Nanobody variants against the iron-sulfur cluster assembly protein CyaY

The target is CyaY from Burkholderiales: MTDLEFLNLAELLLRHVEASCDRFNDETDADIDAQRAGGMVTLSFANGSQIVLNQQKPLHEMWLAAKSGGYHFKWQEGAWTDTKGQGEMLQILSREASAQSGLSLAF

The starting nanobody, numbered sequentially along the chain: QVQLQESGGGLVQPGGSLRLSCAASGDVSSIVIMGWYRQSPGKQRELVATIYSGGDAAHVYSVKGRFTISRENAKNAWYLQMNSLKPEDTGVYYCHAYLRSGRSSWGQGTQVTVSS

The predicted pose of the binder on its target:
Amino acid sequence: MTDLEFLNLAELLLRHVEASCDRFNDETDADIDAQRAGGMVTLSFANGSQIVLNQQKPLHEMWLAAKSGGYHFKWQEGAWTDTKGQGEMLQILSREASAQSGLSLAF
Amino acid sequence: QVQLQESGGGLVQPGGSLRLSCAASGDVSSIVIMGWYRQSPGKQRELVATIYSGGDAAHVYSVKGRFTISRENAKNAWYLQMNSLKPEDTGVYYCHAYLRSGRSSWGQGTQVTVSS
Repeated sequence: MTDLEFLNLAELLLRHVEASCDRFNDETDADIDAQRAGGMVTLSFANGSQIVLNQQKPLHEMWLAAKSGGYHFKWQEGAWTDTKGQGEMLQILSREASAQSGLSLAF
Repeated sequence: QVQLQESGGGLVQPGGSLRLSCAASGDVSSIVIMGWYRQSPGKQRELVATIYSGGDAAHVYSVKGRFTISRENAKNAWYLQMNSLKPEDTGVYYCHAYLRSGRSSWGQGTQVTVSS
């Protein structure tokens, strides 16, 4: 994977996360504030908690920090897979965002 | 469980075009990420293009501007439009679906041959 390929896939993921939050806000009472700063997205929930996603270009990783802890992902077999085998990024993000919002959210 | 079926491969001259189709059946609403991969003889399968359910797509640098991945939700179908084909684009093209459950599915592949 080249840096350019990584950056393209990372940007695609972050756009998908932002679009998903817009959809949740339109369809539910989630009221998730998604703030984008370059290679980072911060999700702020009504209870004051946050989830942060950011790219780590030197490693070709996407990182996720949630209330439950931190996760690191590599692009493998068509998805962002946790480097410690804890699952796929959108699965983990959906689980954590559901817990922090009190709603059933699927990214 | 999702089943994927590719079609649209064939023999084409350099500079020509092909449109590959991937038809999905089963639990298609669970598909989050679709991708097209290709495998040239003696090489590993490589990503060509990918698309999220929201419609945003990425293409590898070597095909950017020539290939376009797209989705037709009403037909549960994904496409790879391939323009300006080159001999190095020759290979077996696979569609791949990553599901919300964490499982994935591959099609059987369709042959694309670019030769004069």

All structures and binding outcomes here were estimated by computation, and none was measured.

Under G54A/H59Y, predicted affinity moved downward. In the binder's CDR2, Ala54 only grazed target Ala19, and Tyr59 stayed as marginal to target Asn8 as the histidine had been. Elsewhere, gains at target Gly78 and Glu88 came with losses, including the hydrogen bond from binder Tyr37 to the Gly78 backbone. Neither swap could be blamed individually, and the starting design remained the parent.

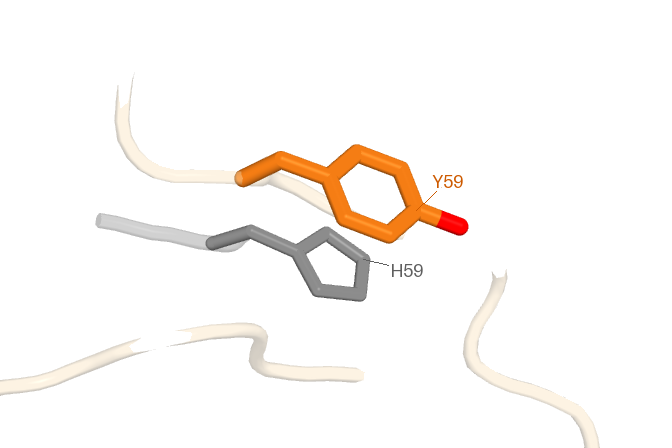
H59Y, with no target residue near enough to draw; close-ups show the old side chain in gray, the new in orange and target residues in blue. Dashes in these pictures mark polar contacts in a single prediction; a bond that most other predictions lack is treated as absent in the text.

The model suggested that Y98W hindered recognition of the target. In CDR3, the binder's Tyr98 had rested against target Ala79 and Glu88, and tryptophan kept those contacts while reaching Thr81. The added contact did not explain the decline, though the larger ring may have fitted this partly polar surface less well.

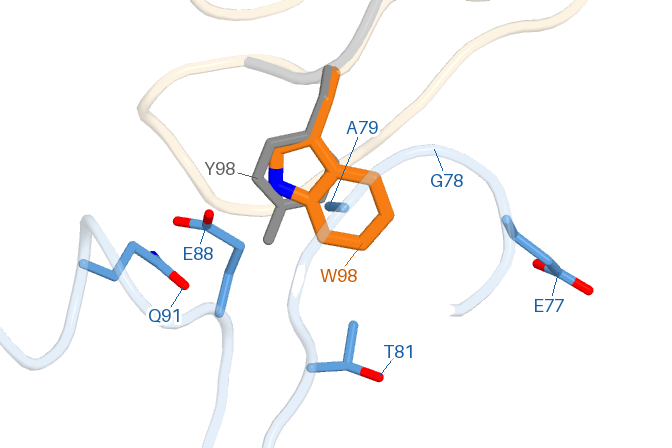
Y98W with target Glu77, Gly78, Ala79, Thr81, Glu88 and Gln91.

Introduced into the binder, G102A left computed affinity about the same. Glycine and alanine at this CDR3 position both just brushed target Gln91, so the methyl group apparently found little to do. The parent stayed.

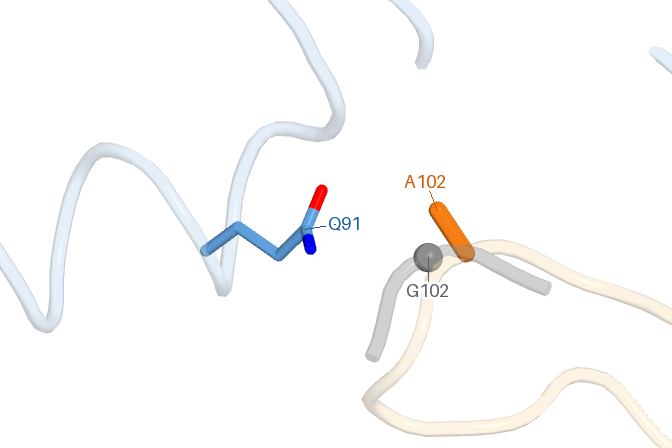
G102A beside target Gln91.

Judged against the parent, Y52F/R100L conferred greatly diminished predicted binding, and the complex could not be modelled reliably. The binder's Tyr52, in CDR2, had nestled among target Leu12, Leu13, His16 and Leu90, while Arg100 in CDR3 had lain against target Ala106. Losing the tyrosine hydroxyl, the arginine side chain or both could have been responsible.

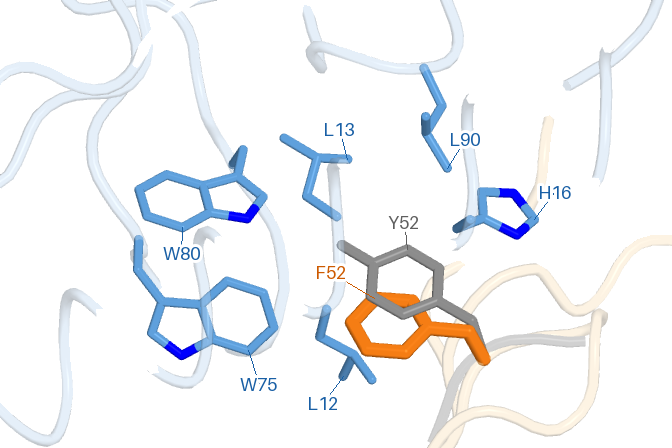
Y52F laid onto the parent's pose, with target Leu12, Leu13, His16, Trp75, Trp80 and Leu90.

With Y52W, predicted binding went down sharply, again without a trustworthy pose. This single swap showed that the binder's position 52 was sensitive in its own right. The leucine-rich site that held tyrosine probably demanded a particular shape or polar group, and a larger aromatic ring was no substitute.

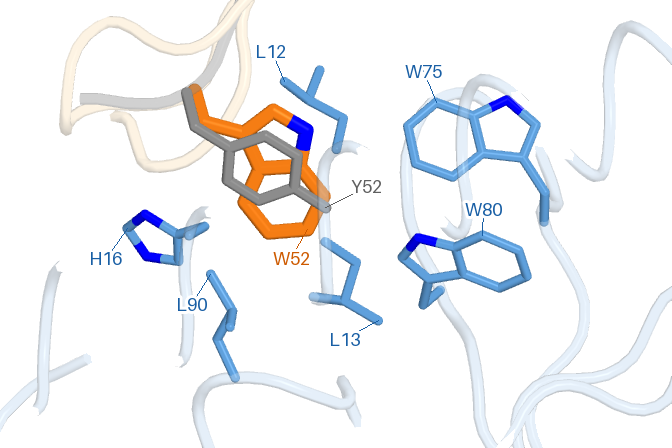
Y52W among target Leu12, Leu13, His16, Trp75, Trp80 and Leu90.

After I33D, the binder showed a large loss in modelled affinity, and its placement became uncertain. Ile33 in CDR1 had made a nonpolar contact with target Ala79. Aspartate is costly to strip of water, and a negative charge near target Glu88 may have added to the penalty.

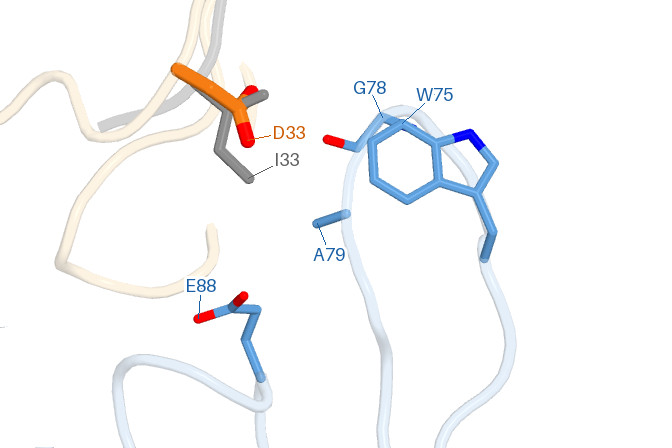
I33D laid onto the parent's pose, with target Trp75, Gly78, Ala79 and Glu88.

Under D56W, predicted affinity fell steeply, and no dependable binding arrangement emerged. The binder's Asp56, in CDR2, had sat against Leu12 on a target helix. Tryptophan might seem a natural partner for leucine, but its bulk was plausibly too much for the space. The starting design was still the parent.

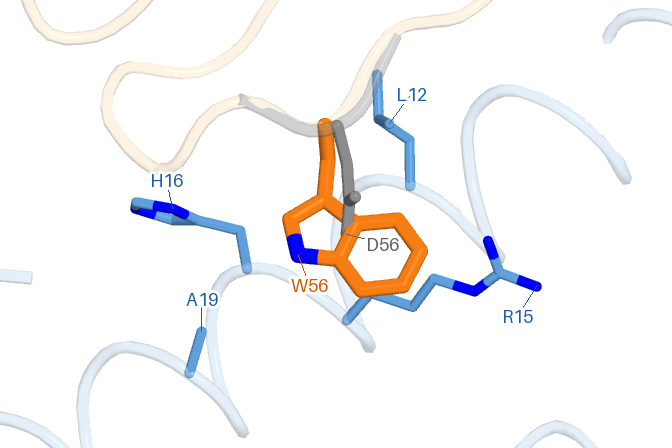
D56W laid onto the parent's pose, with target Leu12, Arg15, His16 and Ala19.

The model suggested that S101T hardly affected recognition. Ser101 in the binder's CDR3 had formed a backbone hydrogen bond with target Gln91, which threonine only skimmed. Binder Arg100 also came near the like-charged target Arg23. Neither change appeared to matter much, and serine was kept.

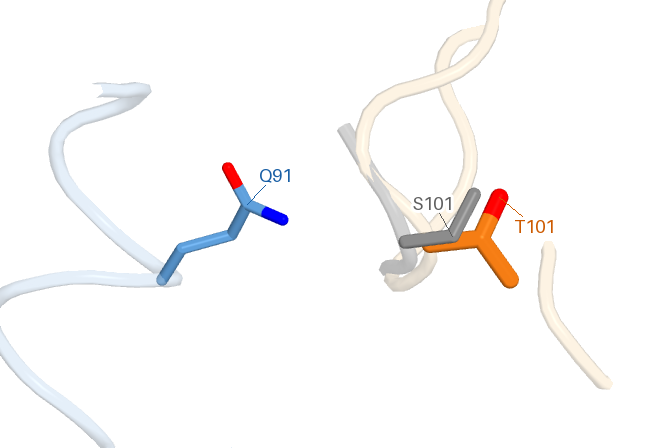
S101T beside target Gln91.

Introduced together, A58L/Y98T gave an improved predicted affinity and became the new parent. In CDR2, Ala58 had scarcely reached target Asn8 and Leu12, whereas leucine settled against both and against Leu9. In CDR3, Thr98 gave up tyrosine's contacts with target Ala79 and Glu88 for a hydrogen bond to the Gly78 backbone.

Better nonpolar coverage of the helix and a short polar link to the loop were both plausible benefits, and the pair could not be separated. The gain came even though binder Leu47 left target Leu9 and Trp75, and binder Arg100 approached target Arg23.

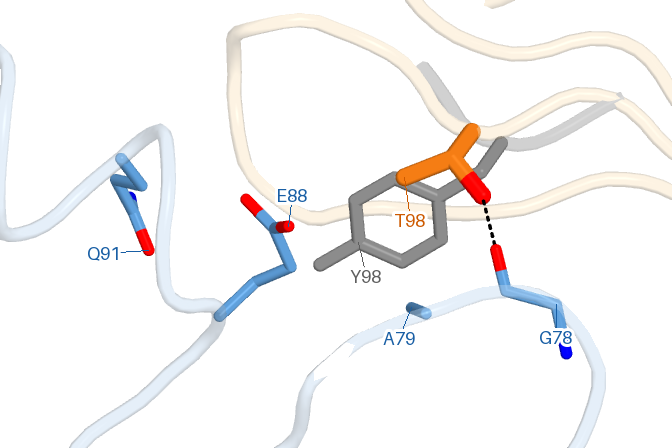
Y98T with target Gly78, Ala79, Glu88 and Gln91.

Judged against that parent, H96Y conferred diminished predicted binding. The binder's His96, in CDR3, had hydrogen-bonded to the backbone of target Glu77, while tyrosine merely leaned on Gly78. Binder Tyr37 and Leu47 picked up contacts, but Val32 left target Leu90 and Arg100 lost a hydrogen bond to the target's Phe107 backbone. Histidine's smaller ring probably matched the loop better, and it stayed.

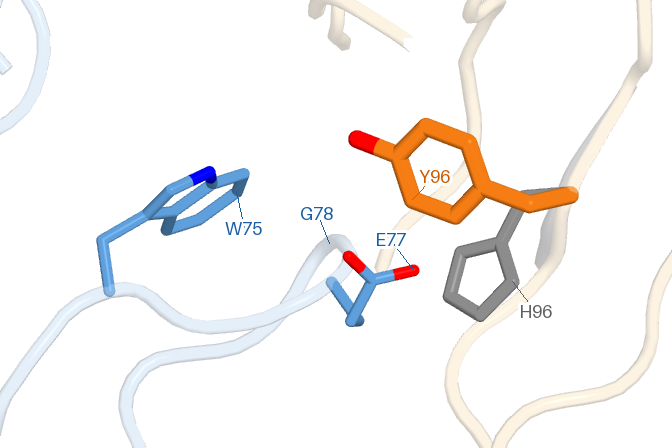
H96Y with target Trp75, Glu77 and Gly78.

With L58S/G102Q, computed binding went down a long way. The binder's Ser58 retained only faint contact with target Asn8 and Leu12, and none with Leu9. Gln102 reached target Glu88 and Gln91, but the pose shifted and binder Ser101 lost its backbone hydrogen bond to Gln91. Uncovering the helix was one likely cost, although the longer side chain at 102 could also have displaced the binder.

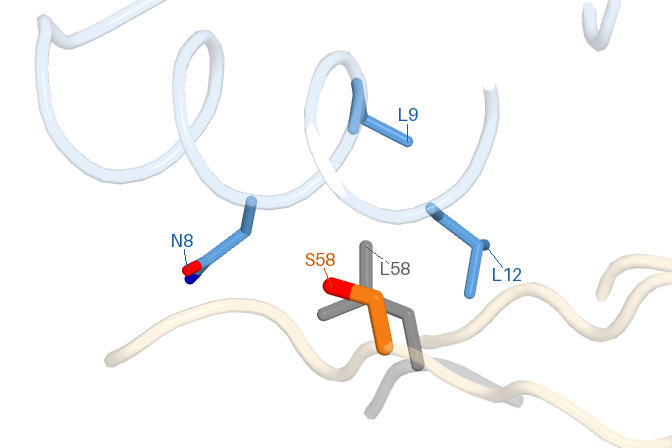
L58S with target Asn8, Leu9 and Leu12.

After D56V, the binder showed a gain in predicted affinity, and the swap was carried forward. In this parent, Asp56 had contacted target Arg15, while valine fitted against Leu12, Arg15 and His16. Removing an acid beside an arginine can look risky, but no salt bridge had been modelled there. A compact nonpolar group probably suited the leucine and the arginine's hydrocarbon stem, without the bulk of the earlier tryptophan.

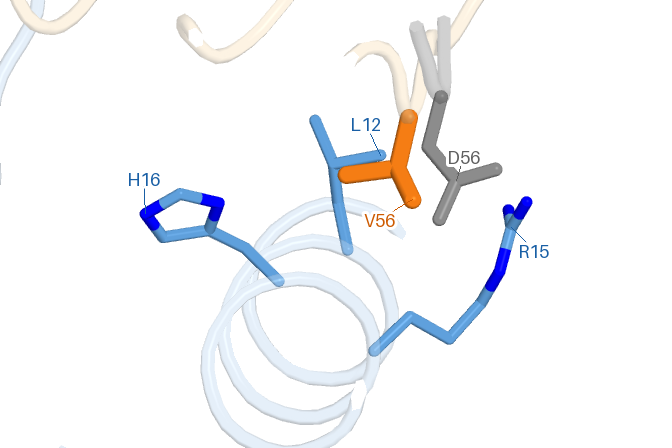
D56V with target Leu12, Arg15 and His16.

Under G54D, modelled affinity moved downward. The binder's Gly54 had only brushed target His16, whereas aspartate pressed against it and made a hydrogen bond, so the contacts alone did not account for the result. The CDR2 turn may have needed glycine's backbone freedom, which would also be consistent with the earlier variant containing G54A. Glycine was retained.

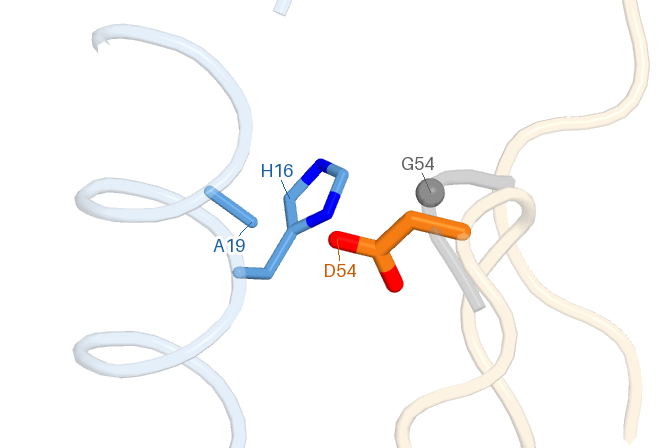
G54D with target His16 and Ala19.

The model suggested that V32I made no real difference to recognition. Valine and isoleucine at this CDR1 position both lay against target Leu90. The extra carbon reached no new partner, and the parent was unchanged.

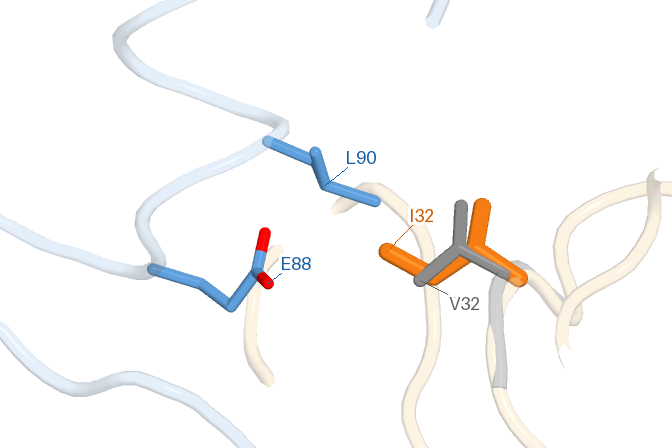
V32I with target Glu88 and Leu90.

Introduced into the binder, L58K roughly conserved predicted affinity. Lysine gave up leucine's close fit to target Asn8, Leu9 and Leu12, only grazing Leu12 and Arg15. However, binder Thr50 and Ala57 took over contact with Leu12, while Val56 moved from its former partners to target Ala19. This rearrangement may have compensated, suggesting that leucine was not the only workable choice. Leu58 nevertheless stayed in the parent.

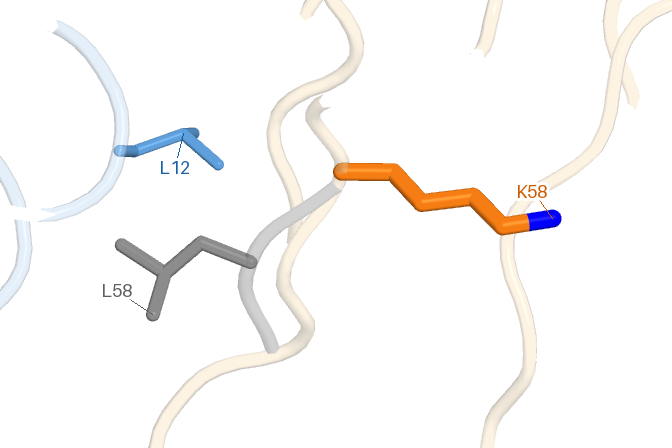
L58K beside target Leu12, with the parent laid onto the variant's pose.

Judged against the parent, I33L conferred improved predicted binding and was kept. The binder's Ile33 had touched target Ala79, whereas leucine lay against Trp75 and Gly78. Moving the branch point farther from the backbone probably let the side chain reach the tryptophan's broad nonpolar face. Together with the aspartate result, this pointed to a hydrophobic site where shape mattered.

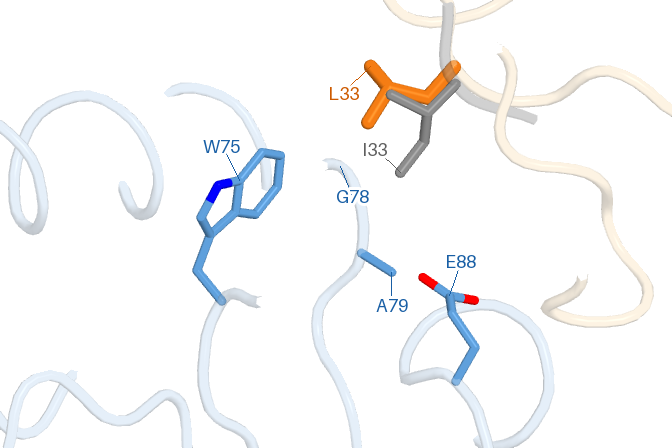
I33L with target Trp75, Gly78, Ala79 and Glu88.

That made I33L/D56V/A58L/Y98T the best design overall, with a confidently modelled interface and far better predicted binding than the start.

Its sequence: QVQLQESGGGLVQPGGSLRLSCAASGDVSSIVLMGWYRQSPGKQRELVATIYSGGVALHVYSVKGRFTISRENAKNAWYLQMNSLKPEDTGVYYCHATLRSGRSSWGQGTQVTVSS

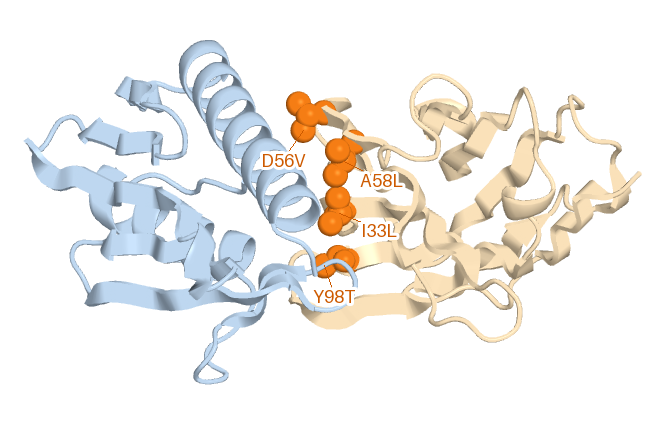
The final complex, with the target in pale blue, the binder in pale orange and side chains that differ from the start as orange spheres.

On the target helix running through Asn8, Leu9, Leu12, Leu13, Arg15 and His16, the predictions favored close, largely nonpolar coverage from CDR2. That meant tyrosine at binder position 52, which also reached target Leu90, and compact valine at 56. Leucine covered the helix at 58, although it arrived with another swap and lysine did about as well.

Around target Trp75, Glu77 and Gly78, the predictions favored leucine at binder position 33 and polar side chains able to bond to the loop backbone. In the best design, His96 bonded to Glu77, while Tyr37 and Thr98 bonded to Gly78. Framework Trp106 of the binder also rested against Glu77, and binder Arg100 and Ser101 reached target Ala106 and Gln91, respectively. Small changes at binder positions 32, 101 and 102 made little predicted difference.

The predictions argued against tryptophan at binder positions 52, 56 and 98, tyrosine at 96, and aspartate at 33 or in place of Gly54. They favored side chains sized to their sites, since a new contact or hydrogen bond did not by itself improve computed binding.